# Design review: a nanobody against a plasmid stabilization system protein from Streptosporangiales

## The chemical problem at this site

The target is a plasmid stabilization system protein from Streptosporangiales; the chain used here may be only one domain of it. The structures and the binding outcomes in this review were all computed, not measured.

Target sequence: MKRRLLLDPAVRELLREAAPGLRTMIADTLLDLAEEPEPLAARPYGGIPDAFEIRAETFRLVYTRGAEHVSVWILQIDT

The binder is a nanobody, a single antibody domain that reaches its target mainly through three loops, CDR1, CDR2 and CDR3.

Starting binder sequence: QVQLVESGGGLVQAGGSLRLSCAASGFTDSIREMGWYRQAPGKEREFVAAIMARSDTTYYADSVKGRFTISRDNAKNTVYLQMNSLKPEDTAVYYCAVKPGRKQPGEGSSVYWGQGTQVTVSS

Folding the sequences together gives this model.
């Protein structure tokens, strides 16, 4: 059973404002994280248990893995 | 009988190029993610690059960005690593890594490892 996504309000706003192609790529990445929160590219974040960073070419995500949720704290879009 | 077969390693001069391949077979579930790690003597295994099957999103370690390109061939379940502008620091055994789709809900997926292919970059 995949986890539910919890997006910080700032993350939700950035996603809404992103260019359509980038928004789709980020959304697909978030869906992948809901199914498997620790992909090969995930790195520990800030020494916080169950917090991870994933850094793609055009965006960066910081999130936490919970039992039933993936909570997305940061979305940074690089231009 | 899952198999990961790496190929393409070898000896090359600094500034040169190599292309690694990893052919995956024997998976009954779809593959979620494919990637590459490397391990130099006396060092821990480190992440190099990964590609996600759903989105084709690619990820790179900072040390290889702009020089290495990961890609895959969906028809053959094969992942490639094009390595350009090679440096002596890239010398390592390169391992293919595969994360399959889940076999059971809620259980973390296993990572399957290849046997490795040696890359040696001479100065």
């Amino acid at each position: 059973m995949k986890r539910r996504l919890l997006l910080d309000p700032a993350v939700r706003e950035l996603l809404r404002e992103a260019a359509p192609g980038l928004r789709t790529m980020i959304a697909d990445t978030l869906l992948d994280l809901a199914e498997e929160p620790e992909p090969l590219a995930a790195r520990p974040y800030g020494g916080i248990p169950d917090a991870f960073e994933i850094r793609a070419e055009t965006f960066r995500l910081v999130y936490t893995r919970g039992a039933e949720h993936v909570s997305v704290w940061i979305l940074q879009i690089d231009t | 009988q899952v198999q990961l077969v790496e190929s393409g390693g070898g000896l090359v001069q600094a500034g040169g190029s190599l292309r690694l391949s990893c052919a995956a077979s024997g998976f009954t579930d779809s593959i979620r993610e494919m990637g590459w790690y490397r391990q130099a003597p006396g060092k821990e295994r480190e992440f190099v690059a990964a590609i996600m099957a759903r989105s084709d999103t690619t990820y790179y370690a900072d040390s290889v960005k702009g020089r290495f390109t990961i890609s895959r061939d969906n028809a053959k379940n094969t992942v490639y690593l094009q390595m350009n502008s090679l440096k002596p620091e890239d010398t390592a055994v390169y391992y293919c890594a595969v994360k399959p789709g889940r076999k059971q809900p809620g259980e973390g997926s296993s990572v399957y490892w290849g046997q490795g292919t040696q890359v040696t970059v001479s100065s």

Residues are numbered sequentially along each chain, not by an antibody scheme.

The site sets several kinds of chemistry side by side. One helical face of the target is acidic, with Asp28, Asp32 and Glu35, and Glu36 follows in the adjoining loop. That loop runs on through Pro39, Leu40 and Ala41, offering a greasy side chain and exposed backbone. Close by lie Met25 and Thr29 on a helix, and Ile54, Arg55 and Ala56 around a strand. A binder therefore has to answer negative charge, cover a hydrophobic loop and satisfy backbone polar groups all at once.

In the starting model, the binder's Arg32 (CDR1), Arg54 (CDR2) and Lys99 (CDR3) faced the acidic residues. Its Glu33, Tyr37, Phe47, Ala50, Ala97 and Val111 gathered around the target's Leu40, while Tyr59 covered the strand side. Each mutant below was compared with the parent, meaning the best design up to that point.

## 1. Arg54Ser

Arg54 sits in CDR2, where it lay against the target's Asp28 and Asp32 and formed salt bridges with Asp32 and Glu35. The edit put a short, neutral serine there. The mutant ranked lower than the parent, which was kept. Ser54 retained only a hydrogen bond to Asp32. Losing the positive charge opposite an acidic patch probably accounts for the drop.

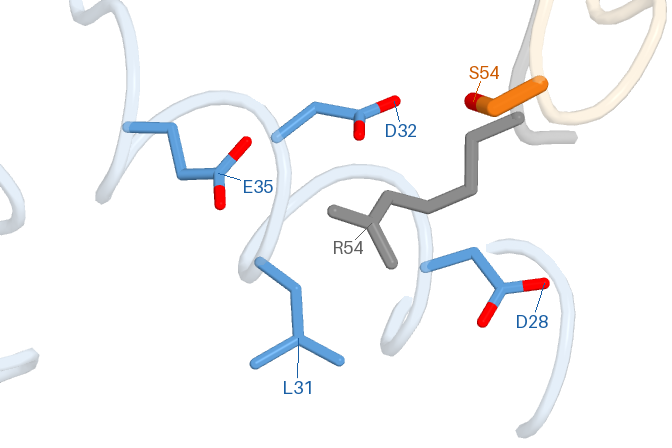
Arg54Ser, with the old side chain in gray, the new one in orange and the target's Asp28, Leu31, Asp32 and Glu35 in blue. Each close-up shows one of several predicted models, with close polar atoms joined by dashes; the description keeps to bonds found in a majority of the models.

## 2. Glu33Ile

In CDR1, Glu33 rested on the target's Pro39 and Leu40 and hydrogen-bonded to the backbone of Leu40. Isoleucine replaced it. This edit was predicted to be strongly deleterious, and the parent stayed in place. The model no longer settled on a dependable binding arrangement, so the new contacts cannot be read. An aliphatic side chain cannot make the hydrogen bond that Glu33 made, which may be part of the cause.

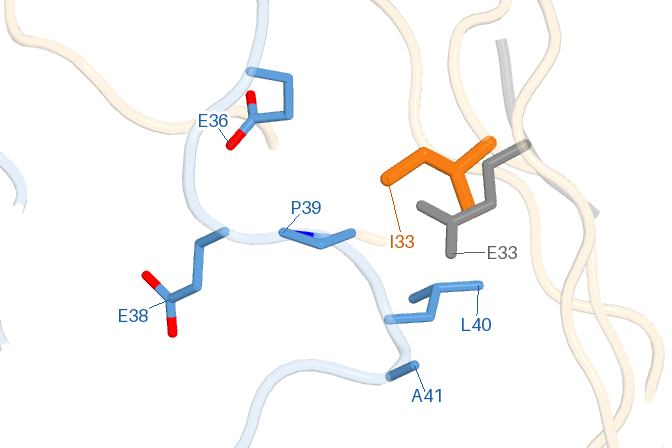
Glu33Ile beside the target's Glu36, Glu38, Pro39, Leu40 and Ala41.

## 3. Thr57Phe

Thr57, in CDR2, made only light contact with the target's Met25, Thr29 and Ala56. The edit exchanged it for phenylalanine, a much larger aromatic residue. The modelled interface deteriorated badly, and the parent was retained. Again no trustworthy placement emerged. The likeliest reason is size: the ring may have been too bulky for the space available.

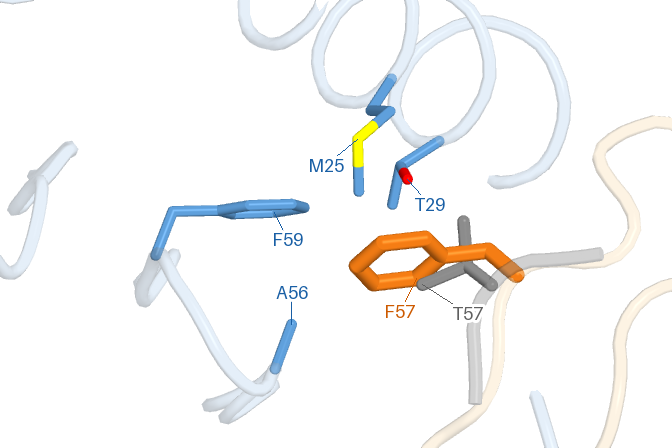
Thr57Phe near the target's Met25, Thr29, Ala56 and Phe59.

## 4. Tyr59Arg

Tyr59, in CDR2, spread over the target's Ala41, Ile54, Arg55 and Ala56. Arginine took its place. The outcome was a lower rank, and the parent did not change. Arg59 hydrogen-bonded to the backbone of Leu40 and Ala42 and lay against Ala41 and Arg43, leaving the strand side uncovered. Elsewhere, Tyr37 lost its hydrogen bond to the backbone of Leu40, and Phe47 came away from Leu40 and Ala41. The new polar contacts apparently did not repay the lost aromatic surface.

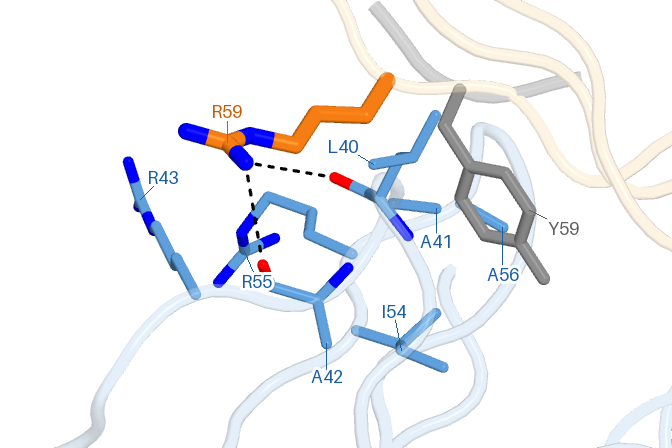
Tyr59Arg with the target's Leu40, Ala41, Ala42, Arg43, Ile54, Arg55 and Ala56.

## 5. Thr57Ser

Here position 57 was edited again, from the same threonine with its slight contacts to Met25, Thr29 and Ala56, this time to the smaller serine. The edit was predicted to be neutral, so the parent was not replaced. Ser57 touched Met25 and hydrogen-bonded to Thr29, while the neighbouring Arg54 and Ser55 picked up contacts with Leu31 and Asp28, respectively. These gains did not translate into a better rank, perhaps because serine offers so little surface of its own.

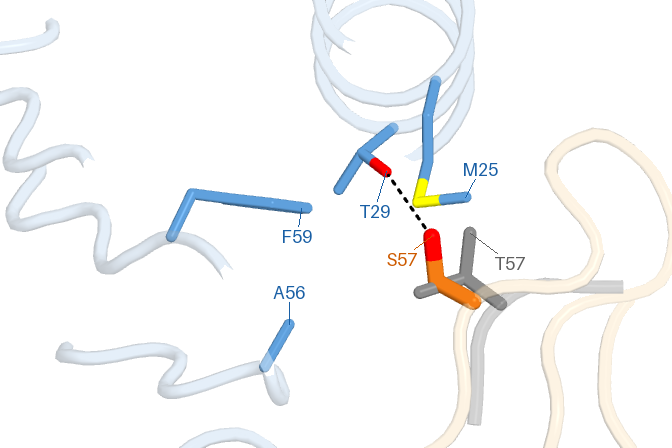
Thr57Ser facing the target's Met25, Thr29, Ala56 and Phe59.

## 6. Thr57Ile

The next edit at Thr57, still only grazing Met25, Thr29 and Ala56, brought in isoleucine: nonpolar, and larger than threonine but without a ring. The modelled interface improved, and this mutant became the new parent. Ile57 settled against Met25. A plausible reading is that a medium-sized greasy side chain suits this hydrophobic neighbour.

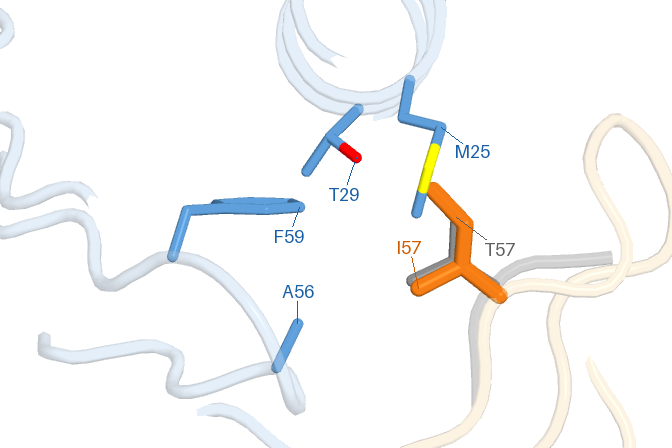
Thr57Ile and the surrounding target residues Met25, Thr29, Ala56 and Phe59.

## 7. Ser109Val

With Ile57 now in the parent, the edit moved to CDR3. Ser109 had no lasting contact with the target, and valine replaced it. The mutant ranked level with the parent, which was kept. Val109 found no steady partner either, in keeping with the unchanged rank.

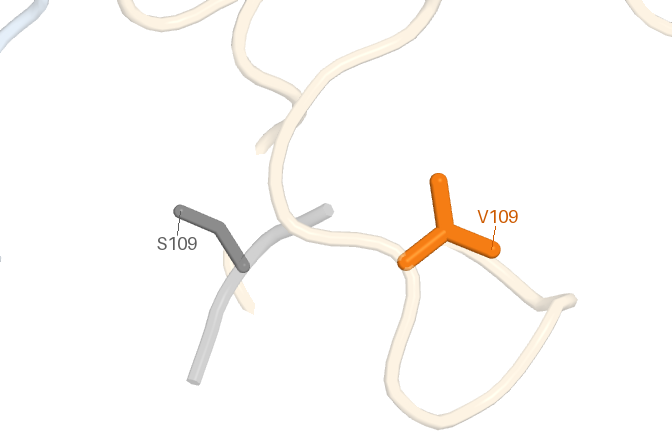
Ser109Val, with the old binder laid onto the new pose and no target residue close enough to be drawn.

## 8. Gly35Leu

Gly35, in CDR1, came only slightly into contact with the target's Leu40. The edit introduced leucine, adding a sizeable side chain where there had been none. It was predicted to be highly deleterious, and the parent held its place. The model gave no reliable arrangement to inspect. Crowding is the probable explanation, since glycine leaves room that leucine fills.

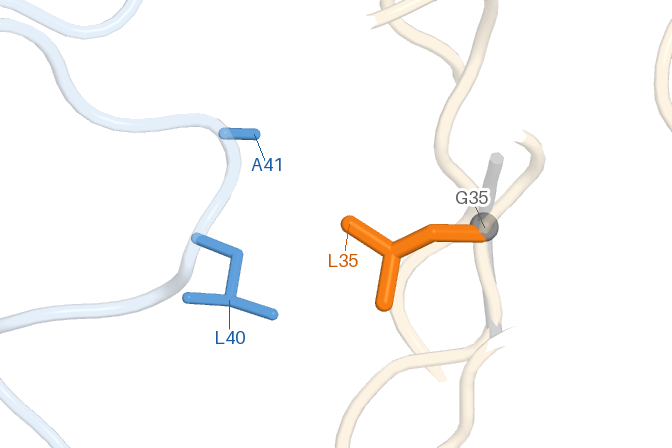
Gly35Leu beside the target's Leu40 and Ala41.

## 9. Glu33Phe

Glu33 still lay on Pro39 and Leu40, with its hydrogen bond to the Leu40 backbone. This edit substituted phenylalanine. The mutant ranked far lower, leaving the parent as it was. As with isoleucine, no dependable placement was found. Both replacements removed the charge and the hydrogen-bonding ability of Glu33, and greasy character apparently did not compensate.

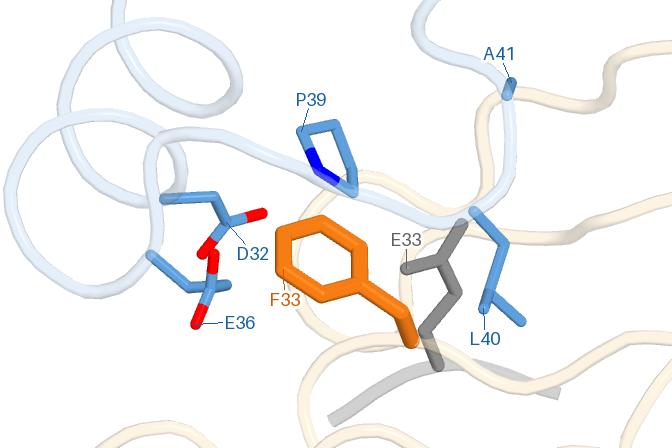
Glu33Phe near the target's Asp32, Glu36, Pro39, Leu40 and Ala41.

## 10. Arg54Asn

Arg54 continued to pair with Asp32 and Glu35 and to lie along Asp28 and Asp32. Asparagine, polar but uncharged, was put in its place. A large deterioration of the modelled interface followed, and the parent was kept. Asn54 held no steady contact with the target. Polarity without positive charge seems not to be enough opposite these acids.

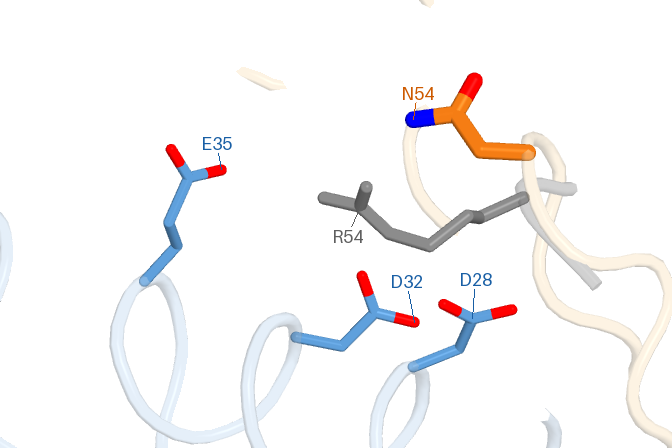
Arg54Asn opposite the target's Asp28, Asp32 and Glu35.

## 11. Lys99Asp

Lys99, in CDR3, touched Glu36 and Leu40, formed a salt bridge with Glu36 and hydrogen-bonded to the backbone of Glu38. The edit reversed its charge by installing aspartate. It was predicted to be severely deleterious; the parent carried on. Asp99 kept no lasting contact, and losses spread to Ala50, Arg54 and Tyr59, despite a few new contacts elsewhere. Repulsion between the new negative charge and the target's acidic residues is the simplest inference.

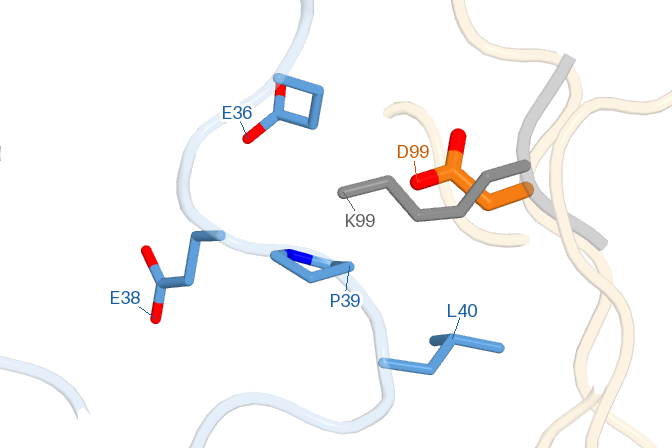
Lys99Asp with the target's Glu36, Glu38, Pro39 and Leu40.

## 12. Glu33Gln

This edit at Glu33, the residue seated on Pro39 and Leu40 and bonded to the Leu40 backbone, was the mildest yet at that position: glutamine has nearly the same size and remains polar, but carries no charge. The mutant nevertheless ranked far below the parent, which remained. Gln33 reproduced every contact of Glu33, though Arg32 lost its contact with Glu36 and Tyr37 its contact with Leu40. The negative charge appears to matter, but the contacts do not show why.

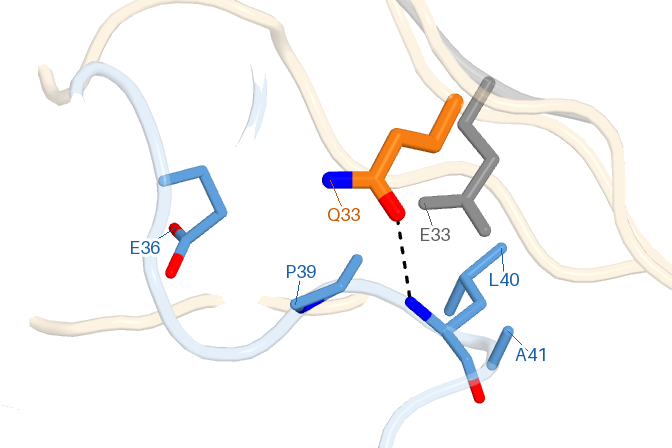
Glu33Gln against the target's Glu36, Pro39, Leu40 and Ala41.

## 13. Arg54Ile

Arg54, with its salt bridges to Asp32 and Glu35 intact in the parent, was exchanged for isoleucine. The edit was predicted to be strongly deleterious, and the parent was unchanged. Ile54 made no steady contact. A nonpolar side chain offers nothing to balance the acidic charges, which probably explains the fall.

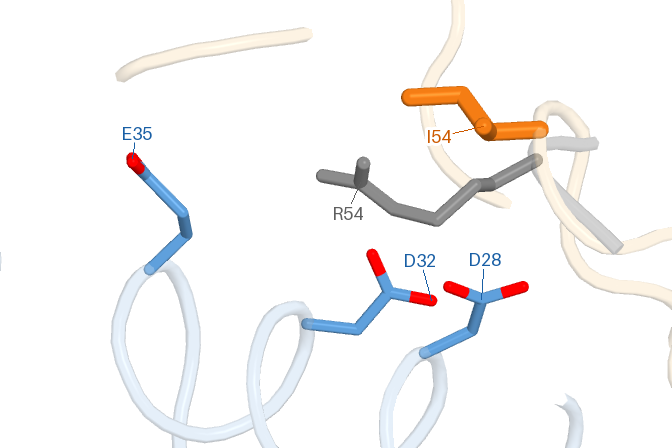
Arg54Ile in front of the target's Asp28, Asp32 and Glu35.

## 14. Ser55Asp

Ser55, in CDR2, had a marginal contact with Asp28. Aspartate replaced it. The modelled interface deteriorated, and the parent stood. Asp55 placed a negative charge close to the target's Asp28 and Asp32, and Arg54 lost both its contact with Asp28 and its salt bridge with Glu35. Like-charge repulsion is the likely cause.

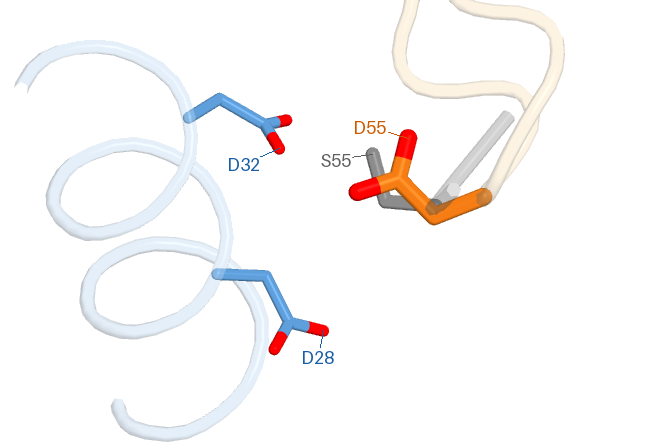
Ser55Asp close to the target's Asp28 and Asp32.

## 15. Glu107Asp

Glu107 belongs to CDR3 and had no steady contact with the target. The edit to aspartate shortened the side chain and preserved its charge. No meaningful change in rank was predicted, so the parent was kept. Asp107 also stayed clear of the target, which fits a neutral result.

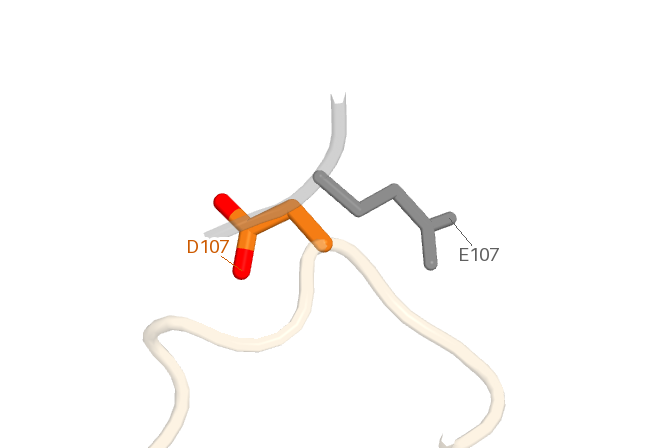
Glu107Asp, with no target residue close enough to be drawn.

## 16. Tyr59Arg

The earlier Tyr59 edit was repeated, now with Ile57 in the parent. Tyr59 still covered Ala41, Ile54, Arg55 and Ala56 before arginine replaced it. The mutant ranked far lower this time, and the parent was retained. The binder shifted on the target. Arg59 again reached the backbone of Leu40 and Ala42 and lay against Ala41 and Arg43, while Arg32, Tyr37 and Phe47 each lost a contact. As before, the loss of aromatic cover is a likely contributor.

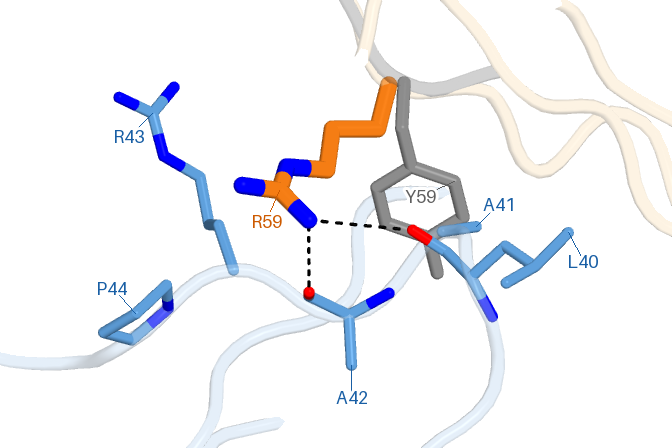
Tyr59Arg, with the old binder laid onto the new pose and the target's Leu40, Ala41, Ala42, Arg43 and Pro44 drawn.

## 17. Val111Thr

Val111, in CDR3, lay against the target's Leu40. Threonine, similar in size but more polar, replaced it. The edit was predicted to be beneficial, and the mutant became the new parent. Thr111 had only a faint contact with Leu40; Pro105 gained one with Met1, and Lys99 lost its salt bridge with Glu36. This mixed exchange does not clearly explain the improvement.

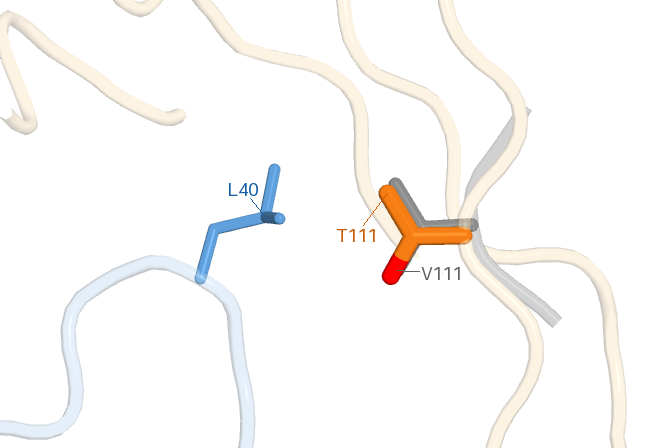
Val111Thr beside the target's Leu40.

## The best design

The best design overall carried two edits, Thr57Ile and Val111Thr, and ranked far above the starting binder.

Final binder sequence: QVQLVESGGGLVQAGGSLRLSCAASGFTDSIREMGWYRQAPGKEREFVAAIMARSDITYYADSVKGRFTISRDNAKNTVYLQMNSLKPEDTAVYYCAVKPGRKQPGEGSSTYWGQGTQVTVSS

Its modelled interface, held with moderate confidence, kept Arg32 and Arg54 on the acidic face, Glu33 and Tyr37 at Leu40, and Tyr59 on the strand side. Ile57 met Met25, and Pro105 met Met1. One blemish remained: the binder's Arg102, though hydrogen-bonded to the backbone of Glu35, sat near the target's Arg3, a pairing of like charges.

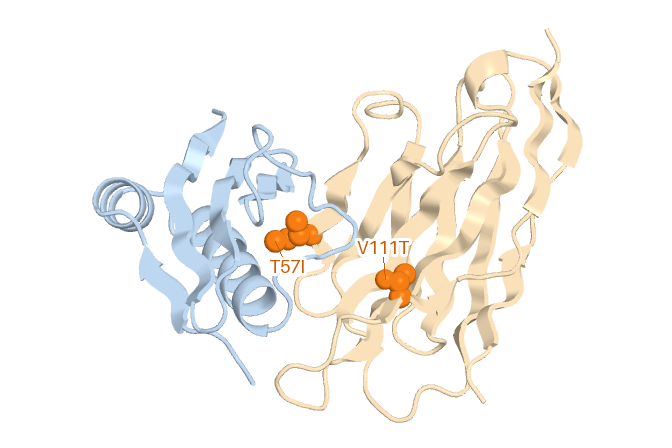
The whole final complex, with the target in pale blue, the binder in pale orange and the side chains that differ from the start as orange spheres.

## What this target wants from a binder

The predictions favor a positive charge at position 54, facing Asp28, Asp32 and Glu35: serine, asparagine and isoleucine all ranked lower there. They disfavor new negative charge nearby, as Ser55Asp and Lys99Asp suggested. Lysine at 99 looks preferable to aspartate, although its salt bridge with Glu36 was lost in the best design, so that bond may not be essential.

Around Leu40, glutamate was favored at 33 over isoleucine, phenylalanine and even glutamine, for reasons only partly understood. Glycine was favored over leucine at 35, where bulk was probably the problem. Threonine outranked valine at 111, without a clear contact-based reason.

Beside Met25, position 57 favored isoleucine; serine was no better than threonine, and phenylalanine was far worse, so greasiness seems to help only within a size limit. At 59, tyrosine twice outranked arginine, favoring aromatic cover of the strand side. Positions 107 and 109 tolerated the single edit tried at each and appear to offer little leverage. Arg32, Tyr37 and Phe47 also contact the target but were never varied, so their importance remains an open question.